Scientist: The target is a bacterial 4Fe-4S domain-containing protein.

Target sequence: MLVKGYRWEFCRPPNPEAEHLRGVAYLDGDIGAILPHLNTVLKGHLYFREPPSLTIKYQAKLITFYPDKIAINILKDEAEAEQIIAWLKDEINETWEKRREIAPSFEVASKPRILEIFKHLPRTNCGDCGYPTCLVLAVQVSEGSVTLDGCSHLEPPRREALQNYLAEFSRRR

Starting minibinder: QSEEEMRAEVYQELMDFIQGMAESREYFLRNMEIFEELKIEALEKAEKYGLDVEEFEERIDAIL

Predicted starting complex, target first:
Amino acid sequence: MLVKGYRWEFCRPPNPEAEHLRGVAYLDGDIGAILPHLNTVLKGHLYFREPPSLTIKYQAKLITFYPDKIAINILKDEAEAEQIIAWLKDEINETWEKRREIAPSFEVASKPRILEIFKHLPRTNCGDCGYPTCLVLAVQVSEGSVTLDGCSHLEPPRREALQNYLAEFSRRR
Amino acid sequence: QSEEEMRAEVYQELMDFIQGMAESREYFLRNMEIFEELKIEALEKAEKYGLDVEEFEERIDAIL
């Protein structure tokens, strides 16, 4: 059994209108070696090699596995956190036992990072693209929902740099 | 470019990113899944460049 127990730290966002909870379960075992196997079994949403982490989507939540901890956001309460972690603990320990039968995957986060798109945008928040801020435009571009043509204020050197970055993720499908 | 100059540049990139997140607060109140994804991206980059991850986490958590 790779993970036997865990301890929680919970926090609430400072916004008084927020009714959600975030939790971090600190594990008593290191799961780093099976993050690629968990990526396969749980159909990862994001995977980073350095530093290592795996993010999955579950019931409109993001769950992120680190070598020594699991972060779960958008929780209703601690009871929901306990239900989810009990399931994840079982998945982790089963994946550990069956790791030689599971093909590890190191590919899932082949979409452009929103931060990298945003740093090339003018950040004027002018709204001419139809989105309220340049960061929201970057979200849409990263999803593939819109192209850079939506921003008419993007200077040619920045446009070229961003086009080159985005081209890394165009696989001709 | 020295390692210190690179860290200072990335620090500023992350501060600008966090400011962008704050300016987009109303969007993220309706799209909290995306907000958490941005938090993950920011903290991963902070750790990669040896920056103070706890500082950025506190700033991001203060937005929503």

Colleague: All structures and binding outcomes here are computer predictions, not measurements.

Scientist: The first round is E41Q. What does the binder's E41 touch, and what happens?

Colleague: It lies against the target's R113 and I114 and hydrogen-bonds to the backbone of I114 and L115. The replacement is predicted to be neutral, so the starting design remains the running best. Q41 keeps only the R113 contact, suggesting those backbone bonds are dispensable.

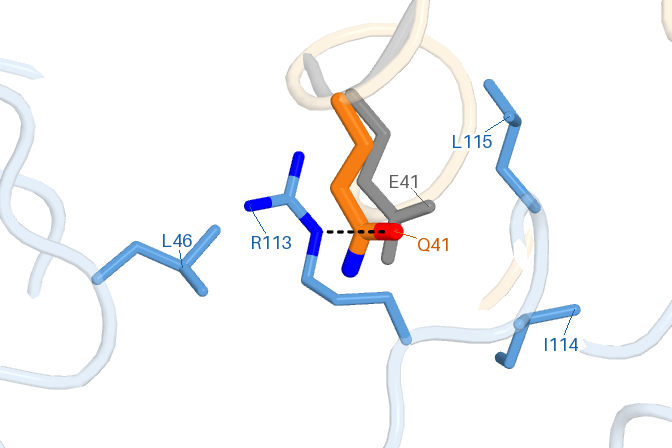
E41Q near the target's R113, I114 and L115, with the old side chain gray, the new one orange and target residues blue. In every panel, a dashed line is a polar contact in that particular model; a bond that most other predictions lack is treated as absent in the text.

Scientist: What about K45V, also in the binder's second helix?

Colleague: K45 rests on the target's L115 and forms a salt bridge with E116, but sits near the positive K119. Computed binding holds steady. Valine only grazes R113 and L115, so losing an attraction and a repulsion together may even out.

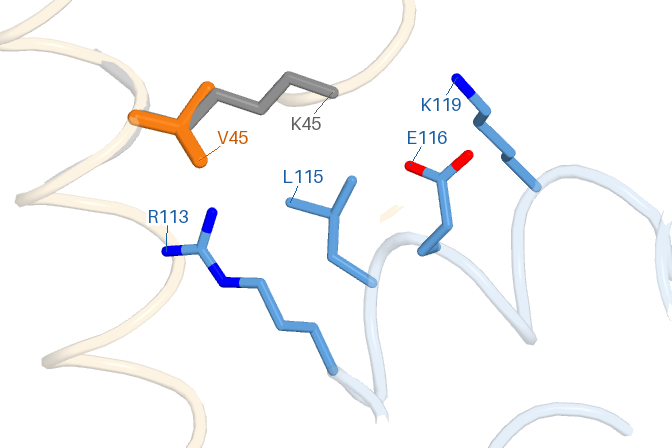
K45V beside the target's R113, L115, E116 and K119.

Scientist: And E47F?

Colleague: E47 leans on the target's P51. The variant ranks about the same. Phenylalanine also meets P51, and although aromatic rings often pair well with proline, this one brings no evident benefit.

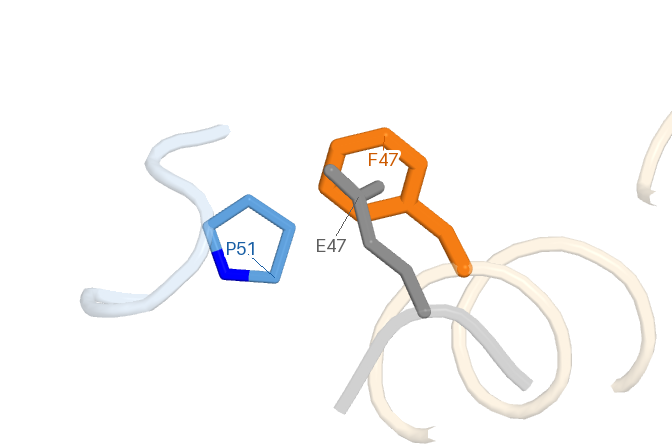
E47F beside the target's P51.

Scientist: How does R25H fare, in the first helix?

Colleague: R25 hydrogen-bonds to the target's N15. Computed binding hardly moves. The shorter histidine has no lasting contact with the target, so that bond probably contributes little.

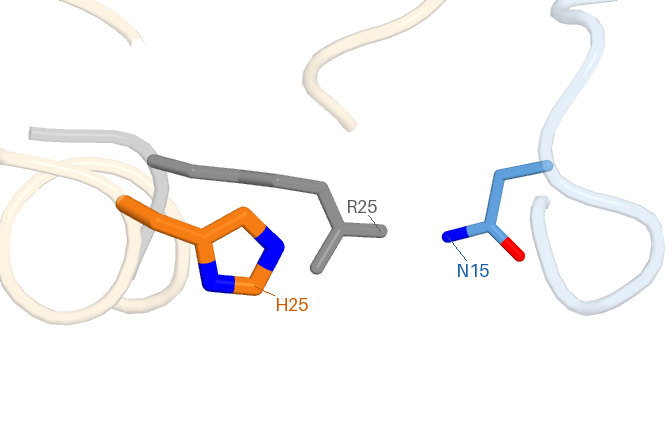
R25H beside the target's N15.

Scientist: What does I34V do?

Colleague: I34 makes a hydrophobic contact with the target's V139. Trimming it is predicted to be neutral. Valine still reaches V139, which likely makes the missing carbon unimportant.

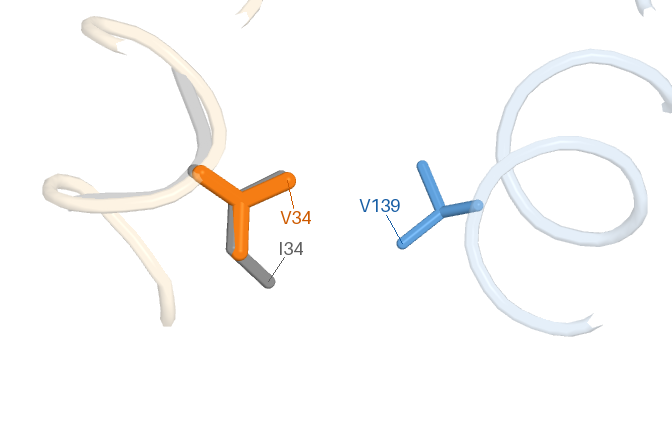
I34V beside the target's V139.

Scientist: Next is E33M, still on the starting design.

Colleague: E33 lies against the target's K57 and L62, with a salt bridge to K57. Computed binding goes up, and this becomes the running best. Methionine gives up the salt bridge but nestles among K57, A60, K61, L62 and I74. A flexible, nonpolar side chain seems to suit this patch better than an acid, since even lysines offer greasy stems to lie against.

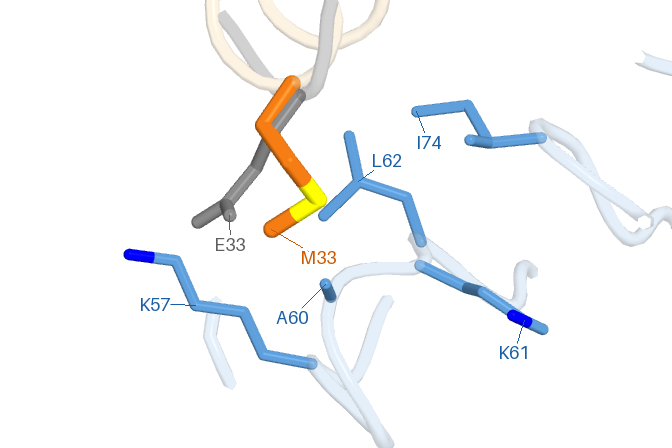
E33M among the target's K57, A60, K61, L62 and I74.

Scientist: With M33 carried forward, what about I34T?

Colleague: I34 still touches the target's V139. The ranking is essentially unchanged, and the running best stands. The binder shifts on the target, however, and the more polar threonine leaves V139 to brush L62 and N73. Other contacts rearrange too, so this says little about threonine in the original pose.

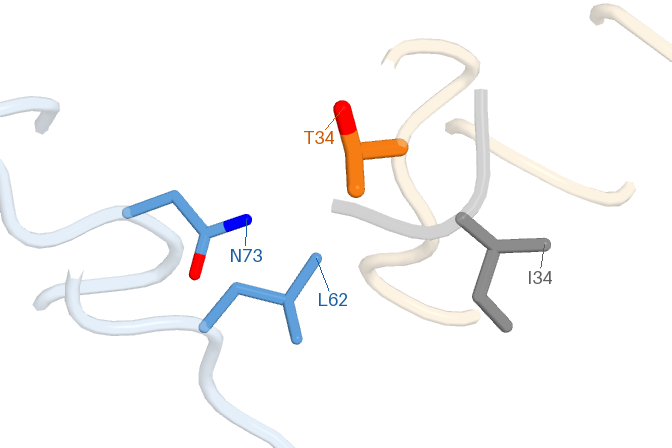
I34T near the target's L62 and N73, with the old binder laid onto the new pose.

Scientist: What does E41Q do alongside M33?

Colleague: Here E41 touches the target's R113 and bonds to the backbone of I114 and L115. Again the replacement is predicted to be neutral. Q41 only skims L46, R113 and I114, and the binder's I40 picks up the target's L62. The backbone bonds appear expendable in both settings.

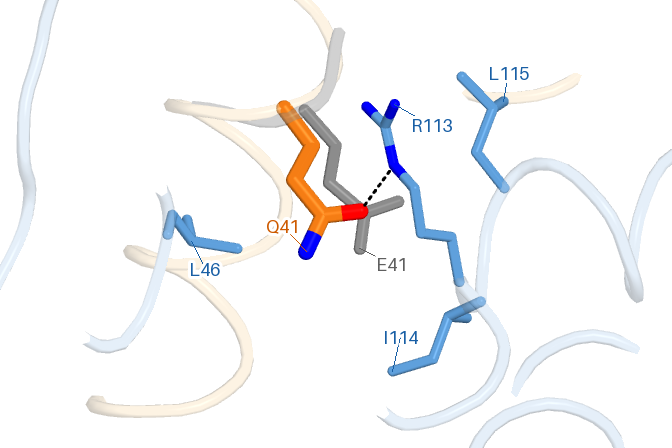
E41Q beside the target's L46, R113, I114 and L115.

Scientist: And E47I?

Colleague: E47 still rests on the target's P51. Computed binding stays level. Isoleucine keeps that contact, as phenylalanine does, so the position seems indifferent among these side chains.

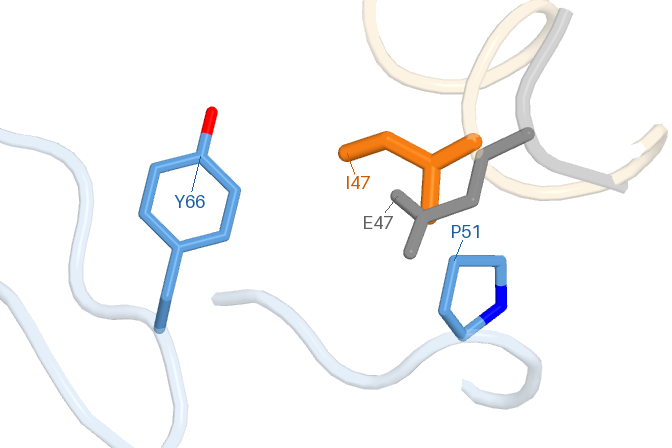
E47I near the target's P51 and Y66.

Scientist: What happens with E44Q?

Colleague: E44 lies against the target's F48 and forms a salt bridge with R113. The replacement is predicted to be beneficial, and it joins M33 in the running best. Glutamine keeps F48 and trades the salt bridge for a hydrogen bond to the backbone of E50. Its amide can donate a hydrogen bond, which a charged glutamate cannot, and that may explain the gain. Contacts also change elsewhere, including the binder's I40 meeting the target's L62, so the cause is uncertain.

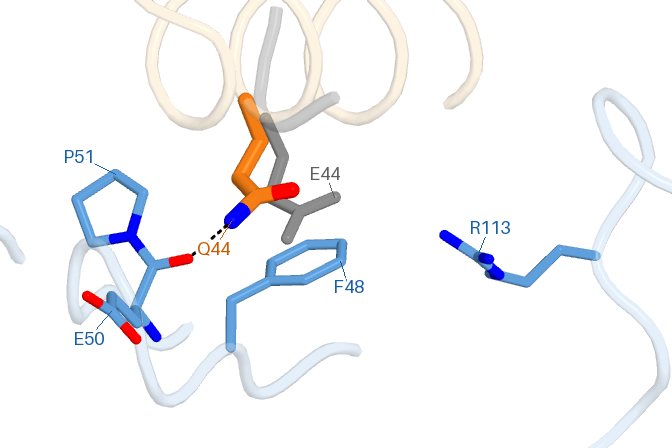
E44Q among the target's F48, E50, P51 and R113.

Scientist: With M33 and Q44 in place, how does L38A do?

Colleague: L38 contacts the target's I114. The variant ranks alongside the running best. Alanine scarcely reaches I114, but the binder's F17 now meets it and the binder's L14 meets the target's L115, which may compensate.

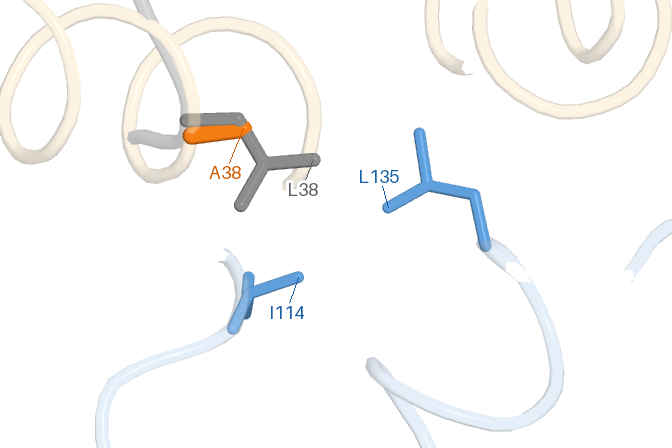
L38A near the target's I114 and L135.

Scientist: And Y11R, in the first helix?

Colleague: Y11 has no persistent contact with the target. Computed binding is about the same. Arginine finds no partner either, as might be expected away from the interface.

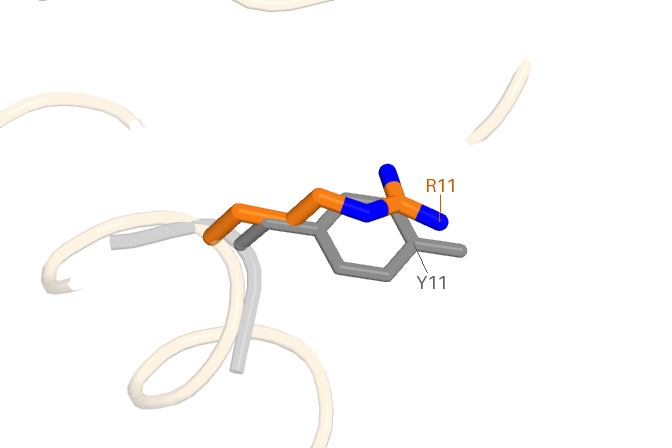
Y11R, with no target residue close enough to draw.

Scientist: What about E36N?

Colleague: E36 hydrogen-bonds to the target's N73 and lies against both N73 and I74. Computed binding goes down sharply. Asparagine instead bonds to the backbone of A60 and touches L62, while the binder's Q44 loses its bond to the target's E50. The shorter, uncharged side chain apparently cannot stand in for glutamate at N73, though length and charge can't be separated here.

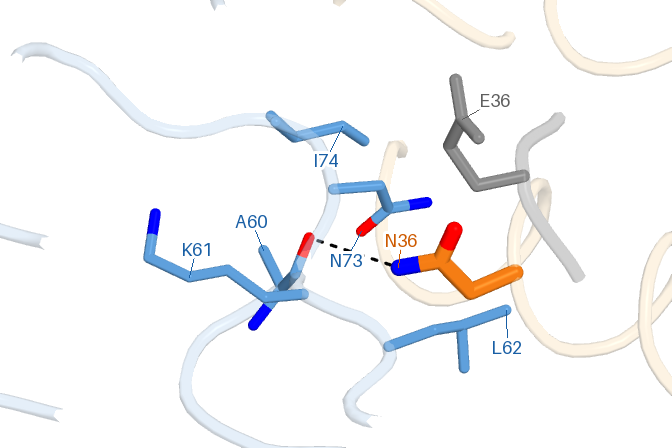
E36N among the target's A60, K61, L62, N73 and I74.

Scientist: How does its neighbor respond to E37R?

Colleague: E37 rests against the target's H45 and hydrogen-bonds to it. This variant ranks worse. Arginine leaves H45 for L46 and I114, bonds to S142 and the backbone of P112, and forms a salt bridge with E143. It also sits near the positive K111, and the binder loses its Q44 bond to the target's E50 and its D61 salt bridge to the target's R22. The new contacts seemingly fail to repay those costs and the loss of H45.

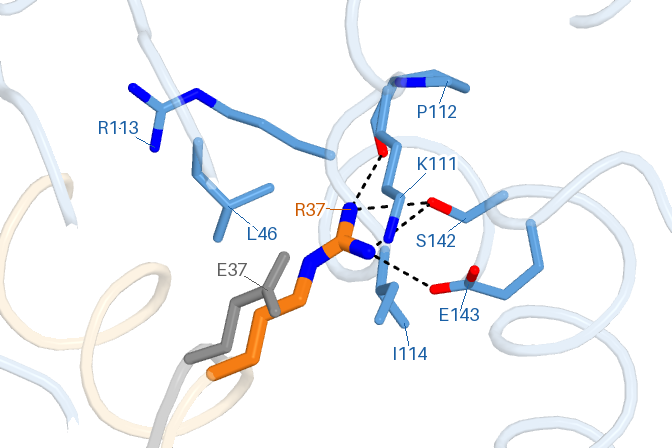
E37R among the target's L46, K111, P112, I114, S142 and E143.

Scientist: And E37F?

Colleague: This removes the same glutamate, with its contact and hydrogen bond to the target's H45. The replacement is predicted to be deleterious. Phenylalanine lies against H45, L46 and L62 but cannot make the hydrogen bond. Both replacements at 37 lose that bond and the negative charge, which suggests these matter more than added bulk.

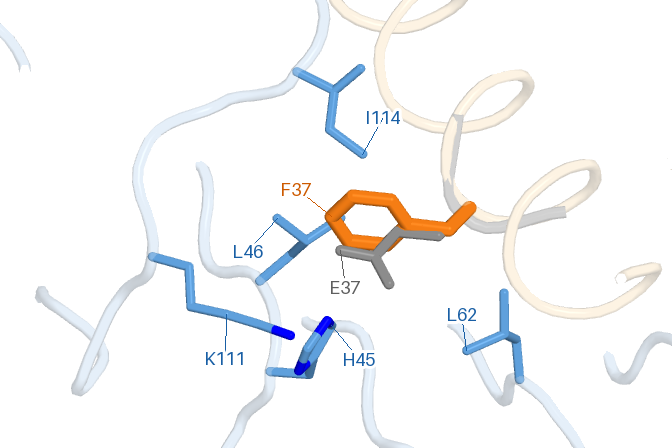
E37F among the target's H45, L46, L62, K111 and I114.

Scientist: What does L38M do?

Colleague: L38 touches the target's I114. The ranking shows no real change. Methionine reaches both I114 and L135, but since alanine does about as well, side-chain size here seems to matter little.

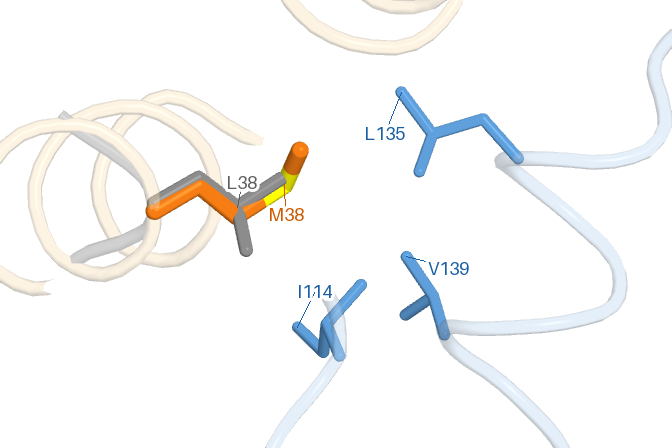
L38M near the target's I114, L135 and V139.

Scientist: Which design comes out best overall?

Colleague: The one carrying E33M and E44Q. It ranks far better than the start, and its interface is predicted with confidence.

Final sequence: QSEEEMRAEVYQELMDFIQGMAESREYFLRNMMIFEELKIEALQKAEKYGLDVEEFEERIDAIL

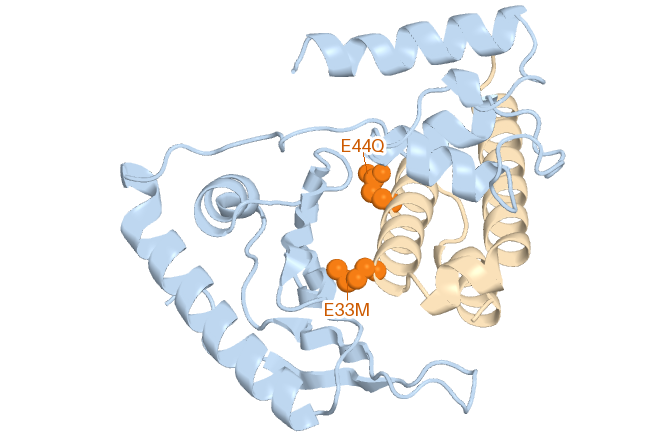
The final complex, with the target pale blue, the binder pale orange and the side chains that differ from the start as orange spheres.

Scientist: So what does this target want from a binder?

Colleague: The predictions favor specific side chains along the binder's second helix. Position 33 does better with nonpolar methionine against the target's K57, A60, K61, L62 and I74. Position 44 does better with a neutral amide beside the target's F48 and the backbone of E50. Both give up a salt bridge, so a charge pair is not automatically the best choice.

The binder's first helix supplies hydrophobic contacts, with F17, M21, Y27 and F28 covering the target's L115, F118, L135, V136 and V139, although no round tests those binder residues. Binder positions 11, 25, 34, 38, 41, 45 and 47 tolerate the replacements tried, without predicted gain.

Above all, the predictions favor keeping glutamate at 36 and 37, hydrogen-bonded to the target's N73 and H45 respectively. They argue against asparagine at 36, and against arginine or phenylalanine at 37, even where these make new contacts.